Mutating a minibinder against an Ilumatobacter polyketide cyclase

The target is a polyketide cyclase from Ilumatobacter.

Target sequence: MGIASEHLVRFAASRAEVWAALTRTDRYRSWWPWLRDFDGRGFDEGERWQCAVRPPLPYTLRFAITLTEVVTHEFVGARLDGDIVGHAQLGLHDAEHGCVLELVSDLHAAGGVAGFVGRYIPPLARFGHDWVIENGAQQFRAAELAPSAGDQVPE

Starting binder: SKRYEKRRKMYMEVFDFMRELIRKRRKENGDPDIDDDEEFSRANPTPEEAEEVIKYYEERRKKFQ

The predicted pose of the binder on its target:
Amino acid sequence: MGIASEHLVRFAASRAEVWAALTRTDRYRSWWPWLRDFDGRGFDEGERWQCAVRPPLPYTLRFAITLTEVVTHEFVGARLDGDIVGHAQLGLHDAEHGCVLELVSDLHAAGGVAGFVGRYIPPLARFGHDWVIENGAQQFRAAELAPSAGDQVPE
Amino acid sequence: SKRYEKRRKMYMEVFDFMRELIRKRRKENGDPDIDDDEEFSRANPTPEEAEEVIKYYEERRKKFQ
């Protein structure tokens, strides 16, 4: 059984600014402490990223993300395989005060503890999924796109 | 929120319950213990353990409401 989800994330930054930040794959591990073992080197169509994720739950998921379509400043399509299987899409849309990132996915856990949870305790699986997306979005915004924090000399 | 943390805590309890069932079986069989979350991630509950975890979850879920 899979988890179909849609998340909308608002930024006070333009699509171009959000996109530029998203292409910094070398910074992903610093943004997301729960992202272990990440080897992505680029943000182009055809890139394949090996990932390990440890949510605030006692298990680790290992999977690959393949970027199947990339339209600069607009859209990323991806296929996941490994401990997580399925598809995900990211869209950026202009908004009056910045932009909106739309993340749509249909994913399921394959095997092990996570696979068991996905089959028999779907709300638990959805909770972990939503935490990663929502927490990941907030950490990304705080690290790269916080509008007023950048006016201070934090570093 | 307080409701979010209560739900997260309940889910942690379900995982802890499952881990302890598997650790008990491994100890009884003379198998190596589970050292970390990655080893736990690769473990699979037996059908009997799975039934116990599902029952535990359902009972906890009812109390959560």

All structures and binding changes here are computed predictions of how well each variant meets the target, and none is measured.

The first variant is E to D at position 38, in the binder's second helix, where the glutamate forms a salt bridge with target R62. The predicted effect is neutral. Aspartate keeps the bridge, so the charge probably matters more than the side chain's length. The starting sequence remains the working design.

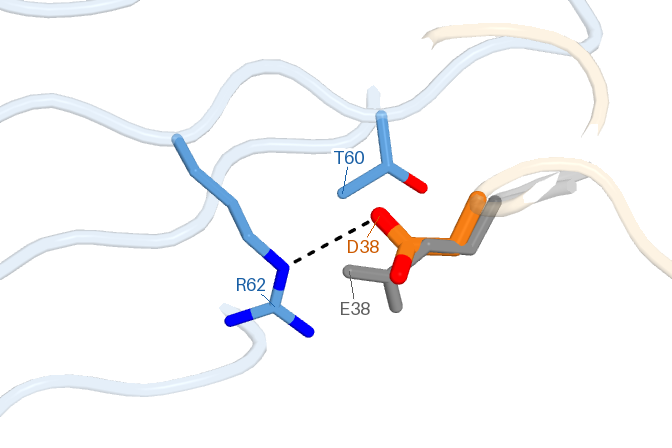
E to D at position 38 beside target T60 and R62, with the old side chain in gray, the new one in orange and target residues in blue. Only one of the repeated predictions is pictured each time, with dashes for its possible hydrogen bonds; the text follows the consensus of the predictions, so the two can differ.

Also in the second helix, F to T at position 40 replaces a ring that rests against target P58 and V113. Here the predicted effect is negative. Threonine only grazes V113 and no longer reaches P58, and binder A43 loses a backbone hydrogen bond to V113. A small, polar side chain seems unable to span these two nonpolar residues, so F40 stays.

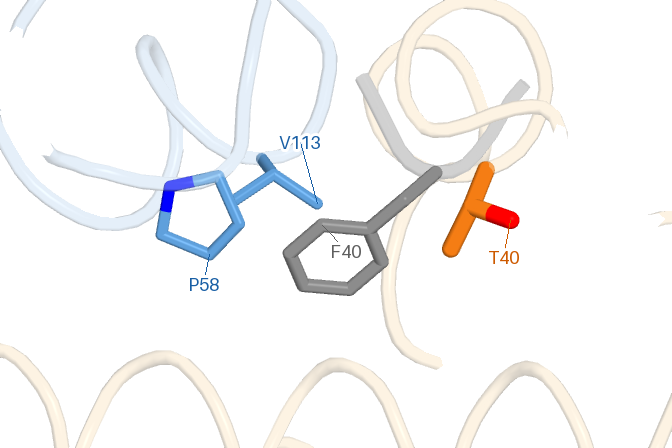
F to T at position 40, with target P58 and V113.

R to V at position 19 changes a first-helix residue that only brushes target P58. The predicted effect is negative, and the mutation is dropped. Valine brushes P58 too, so the contacts don't explain the result. Its weaker preference for helices might play a part.

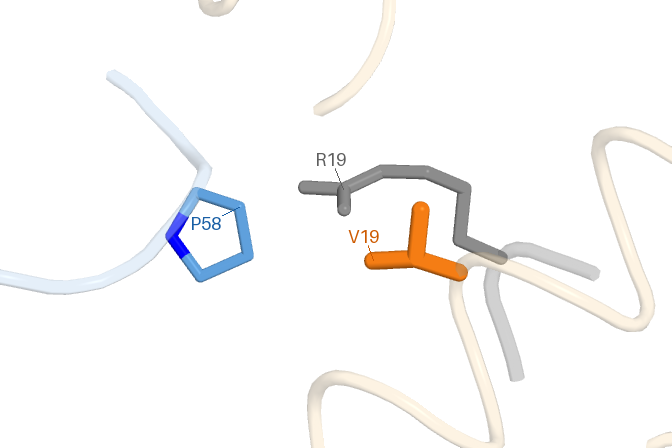
R to V at position 19, near target P58.

Next comes S to Q at position 41, in the second helix. The serine sits against target Y59 and hydrogen bonds to the backbone of T60, while its own backbone pairs with that of target V113. The predicted effect is positive. Glutamine keeps the V113 pairing but trades the other contacts for packing on target G112 and hydrogen bonds to the backbone of G111 and A114. Its longer reach and its amide, which can both donate and accept hydrogen bonds, likely suit this stretch of backbone. Q41 enters the working design.

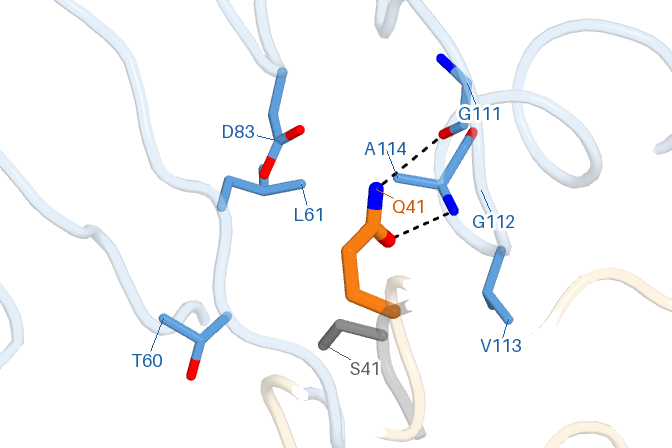
S to Q at position 41, among target residues including T60, G111, G112, V113 and A114.

One variant combines R to V at position 8 with Y to V at position 57. Binder R8, in the first helix, lies against target F127, and Y57, in the third, against target I121. The predicted effect is strongly negative, and no reliable bound arrangement emerges. Both mutations shorten a contacting side chain and put a branched residue into a helix, so either could be responsible. Neither is kept.

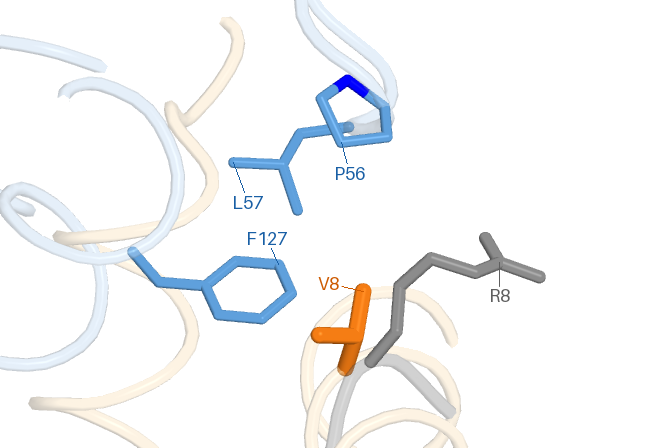
R to V at position 8, overlaid on the earlier design's pose, with target P56, L57 and F127.

Another pairs Q to S at position 41 with Y to F at position 57, changing the glutamine that bonds to target G111 and A114 and the tyrosine on target I121. This gives a large negative predicted effect. Serine returns to the target's T60 backbone, F57 still meets I121, and binder F40 loses target P58. Giving up the glutamine's bonds probably explains some of the drop, though the missing tyrosine hydroxyl may contribute. The working design is unchanged.

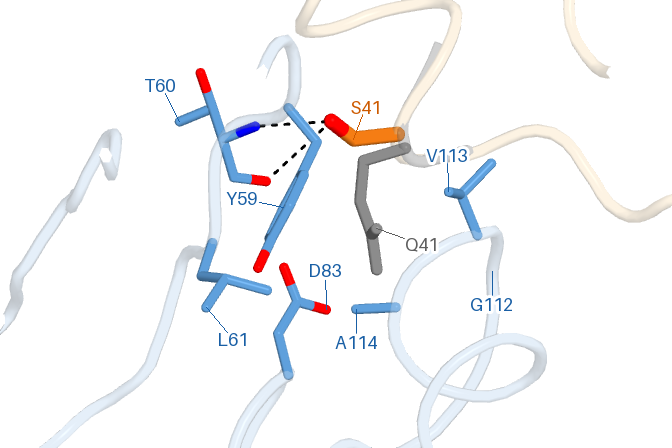
Q to S at position 41, with target Y59, T60, G112, V113 and A114 among the residues shown.

In the first helix, Y to F at position 4 comes with F to W at position 15. Binder Y4 packs against target F127 and W131 and hydrogen bonds to the latter. F15 sits in a hydrophobic patch of target L57, P58, Y59, V113, V117 and L124. The predicted effect is negative. Both new rings keep their packing partners, but the W131 hydrogen bond disappears, and binder F40 and Q41 lose target P58 and G112, respectively. The lost bond or crowding by tryptophan could each explain it, and both are set aside.

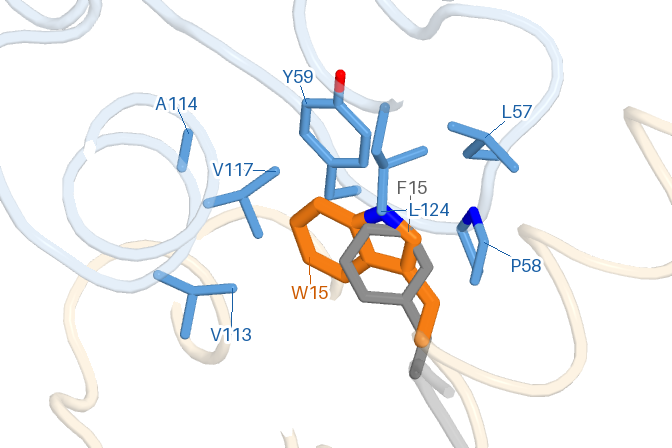
F to W at position 15, with target L57, P58, Y59, V113, V117 and L124.

F to L at position 15 alters the same ring in that patch, together with A to S at position 43, a binder loop residue that just grazes target V113. For this pair the predicted effect is positive. Leucine keeps target L57, P58, Y59 and L124 but lets go of V113 and V117, while serine only skims G112 and V113. Binder Q41 now also packs against target T60 and L61. A smaller residue at 15 may let the second helix settle in better, although the serine's share can't be separated out. Both join Q41 in the working design.

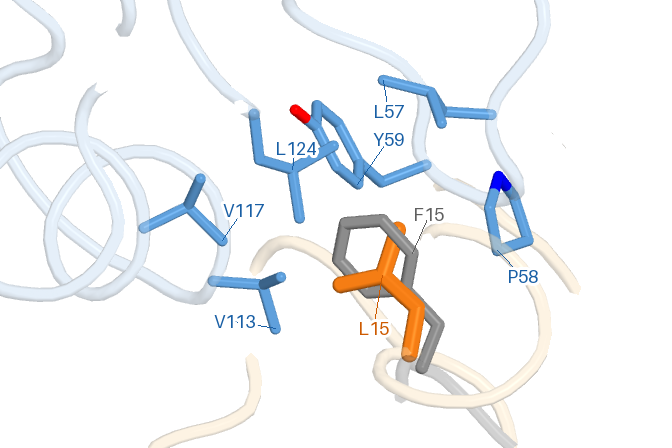
F to L at position 15, with target L57, P58, Y59, V113, V117 and L124.

E to D at position 38 returns in this new background, where the glutamate touches target T60 as well as pairing with R62. The predicted effect is neutral. Aspartate holds both partners, again suggesting that either acid will do, and E38 is retained.

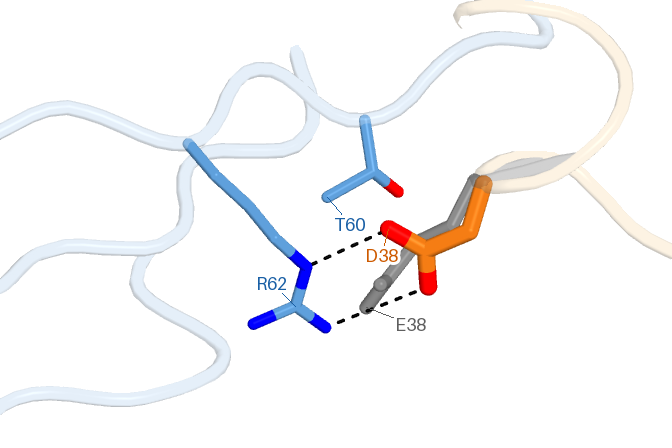
E to D at position 38, next to target T60 and R62.

R to Y at position 8 is joined by I to L at position 54. The arginine lies on target F127, and the isoleucine, in the third helix, on target F116 and Y120. Together they have no appreciable predicted effect. Tyrosine keeps F127 and adds packing and a hydrogen bond to the backbone of target P56, while leucine also reaches I121. Both sites appear to accept other sizeable side chains, but extra contacts don't necessarily improve a prediction. Neither is carried forward.

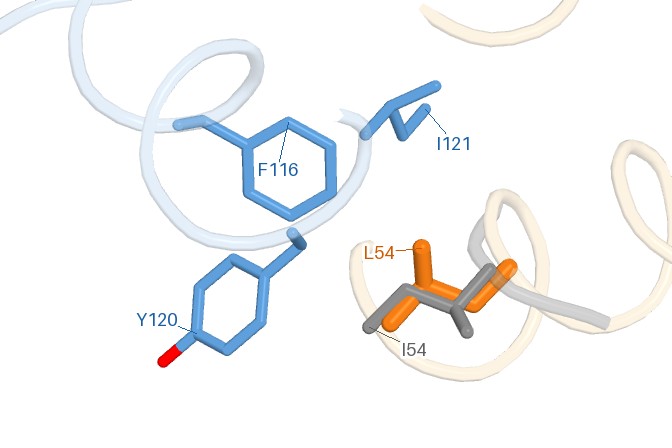
I to L at position 54, against target F116, Y120 and I121.

The following variant has F to Y at position 17, a first-helix site with no consistent target contact, plus E to D at position 38, the acid on target T60 and R62. Once more the predicted effect is neutral. Y17 stays out of the interface and D38 preserves the salt bridge, which likely leaves little to change. The working design stays put.

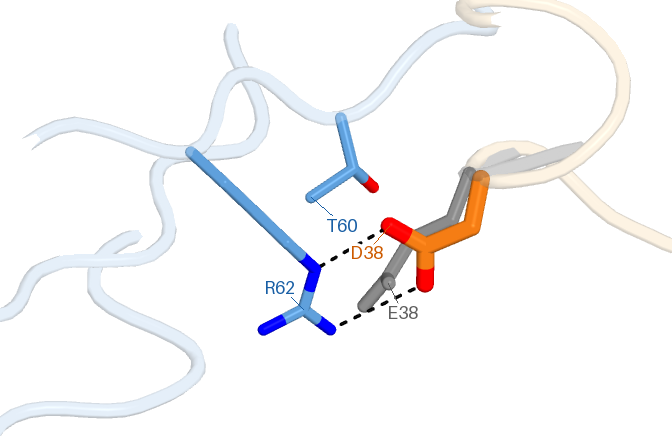
E to D at position 38, shown with target T60 and R62.

L to F at position 15 and Q to S at position 41 restore two starting residues while leaving S43 in place. The leucine touches target L57, P58, Y59 and L124. The glutamine packs against target T60, L61, D83 and G112 and bonds to the backbone of G111, V113 and A114. The predicted effect is negative. Phenylalanine regains V113 and V117, but serine lacks the G111 and A114 bonds, and binder D37 loses its packing on target R54 and its backbone bond to T60. This fits the idea that L15 and Q41 help seat the second helix, and both remain.

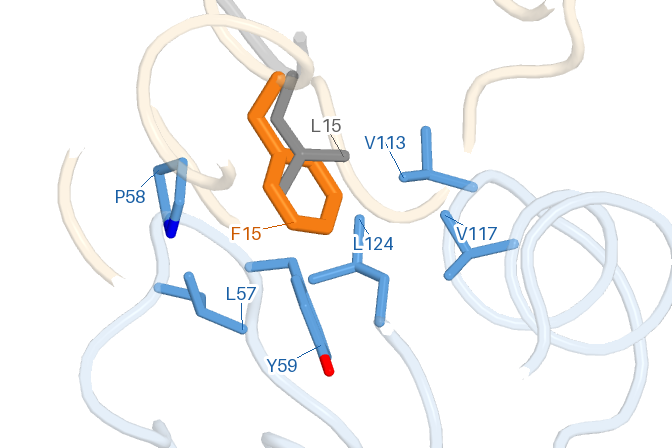
L to F at position 15, with target L57, P58, Y59, V113, V117 and L124.

With R to F at position 7 and I to M at position 54, the residues replaced are a first-helix arginine on target F127 and the isoleucine on target F116 and Y120. The predicted effect is negligible. F7 keeps F127, and M54 keeps both rings and adds target I121. Arginine's contribution at 7 is therefore probably packing more than charge. Neither mutation is adopted.

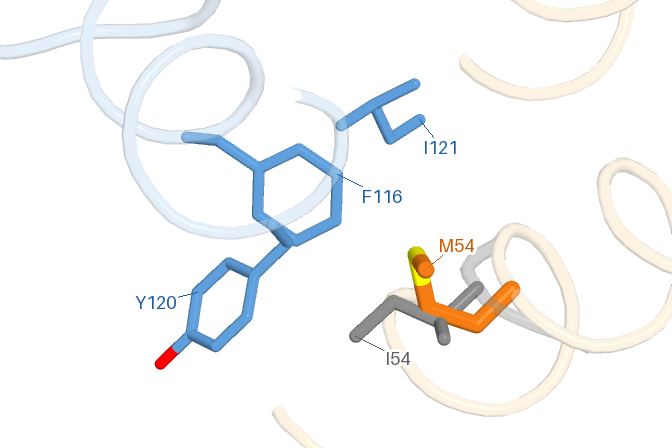
I to M at position 54, beside target F116, Y120 and I121.

N to H at position 44 changes a binder loop residue in slight contact with target G112. The predicted effect is neutral. Histidine makes the same glancing contact, as one might expect at the rim of an interface, and N44 stays.

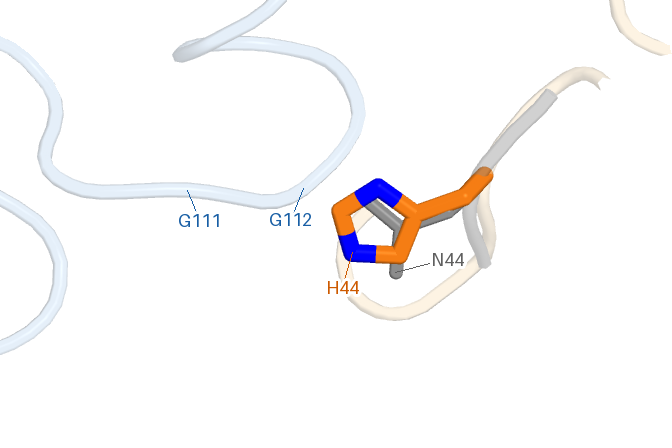
N to H at position 44, near target G111 and G112.

L to K at position 15 is tested alongside D to Q at position 37. The leucine occupies the hydrophobic patch around target L57 and L124. The aspartate, in the second helix, forms a salt bridge with target R54, packs against P58 and Y59, and pairs backbones with T60. The predicted effect is sharply negative, with no dependable placement of the binder. Putting a charge into a nonpolar patch and removing R54's acidic partner are both plausible causes, and the pair is discarded.

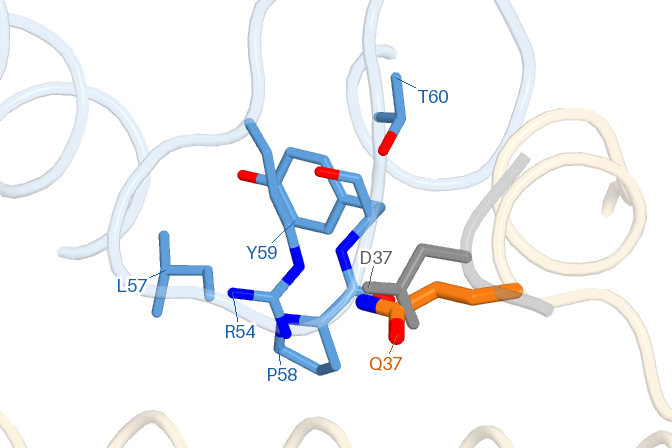
D to Q at position 37, overlaid on the earlier design's pose, with target R54, L57, P58, Y59 and T60.

D to E at position 37 and F to M at position 40 change that same aspartate and the ring on target P58 and V113. A large negative effect is predicted. Glutamate keeps the R54 bridge and P58 but loses Y59 and the T60 backbone bond. Methionine only grazes V113, and binder Q41 loses target L61, G111 and G112. The second helix seems to need a precise fit as well as the charge. The weak contact at 40 echoes the threonine variant, though either mutation could be the main cause. D37 and F40 stay.

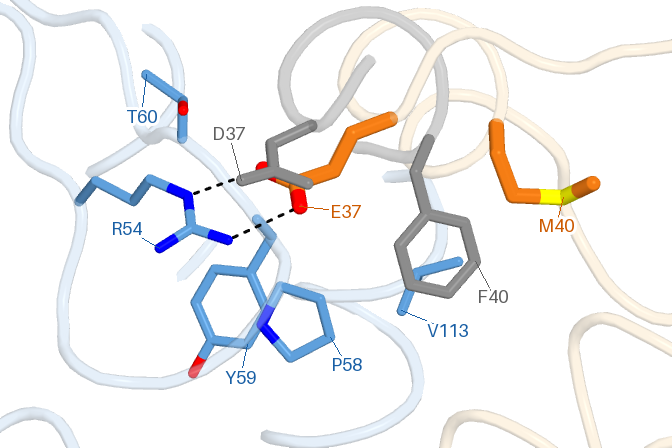
D to E at position 37 and F to M at position 40, with target R54, P58, Y59, T60 and V113.

M to Q at position 12 replaces a first-helix side chain lying on target L57 and P58. The predicted effect is strongly negative, and the binder has no convincing docked position. Glutamine is close to methionine in size, so the likely problem is a polar amide against a nonpolar surface. The working design keeps M12.

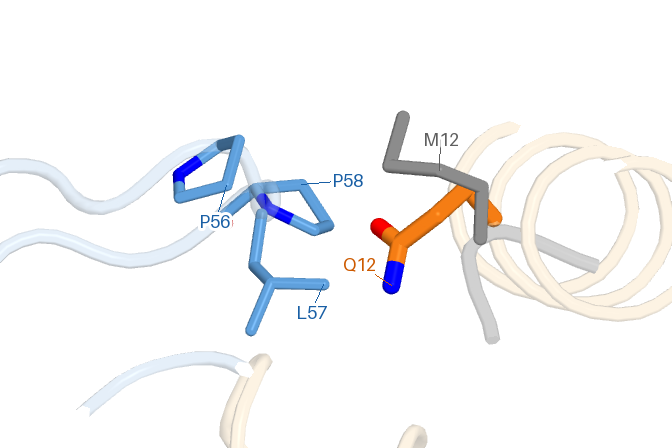
M to Q at position 12, overlaid on the earlier design's pose, with target P56, L57 and P58.

M to L at position 12 is combined with M to L at position 18, both in the first helix. M12 touches target L57 and P58, and M18 touches target V113 and F116. The predicted effect is neutral. L12 keeps L57 but not P58, and L18 keeps both partners. Together with the glutamine result, this suggests that position 12 needs hydrophobicity more than methionine itself. Neither leucine is carried forward.

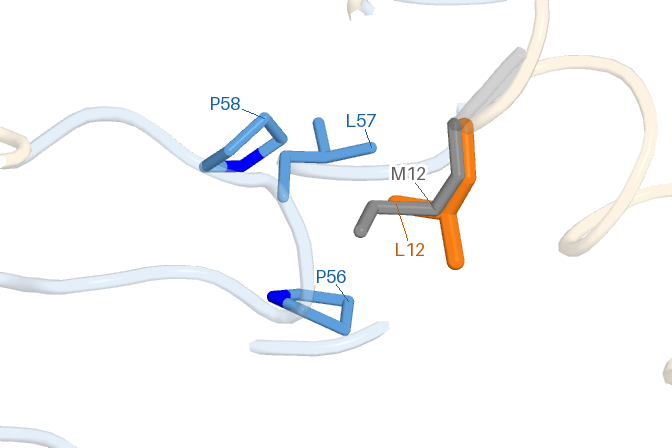
M to L at position 12, with target P56, L57 and P58.

The best design overall carries F to L at position 15, S to Q at position 41 and A to S at position 43. Its predicted binding is far better than the starting binder's, and its modelled interface is a confident one.

Final binder: SKRYEKRRKMYMEVLDFMRELIRKRRKENGDPDIDDDEEFQRSNPTPEEAEEVIKYYEERRKKFQ

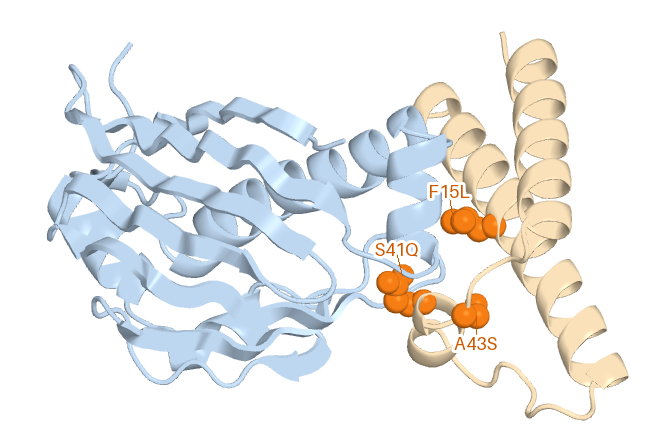
The final complex, with the target in pale blue, the binder in pale orange and the side chains that differ from the start as orange spheres.

For this target, the predictions favor a hydrophobic first helix over target L57, P58, Y59 and L124, with methionine or leucine at binder position 12 and probably leucine at 15. In the second helix they favor phenylalanine at 40 across target P58 and V113, and glutamine at 41 to bond with the backbone of target G111 and A114. Acids face the target's arginines: aspartate is the safest choice at 37 for R54, and either acid serves at 38 for R62. Around this core, binder Y4 and sizeable side chains at 7 and 8 cover target F127, while nonpolar residues at 18 and 54 cover F116. Y4 and Y57 are worth keeping, though neither was changed alone.

The predictions disfavor glutamine at 12, threonine at 40, a return to serine at 41 and, for unclear reasons, valine at 19. Tryptophan or lysine at 15, glutamine or glutamate at 37, methionine at 40 and valine at 8 or 57 also look risky, although each was seen only alongside another mutation.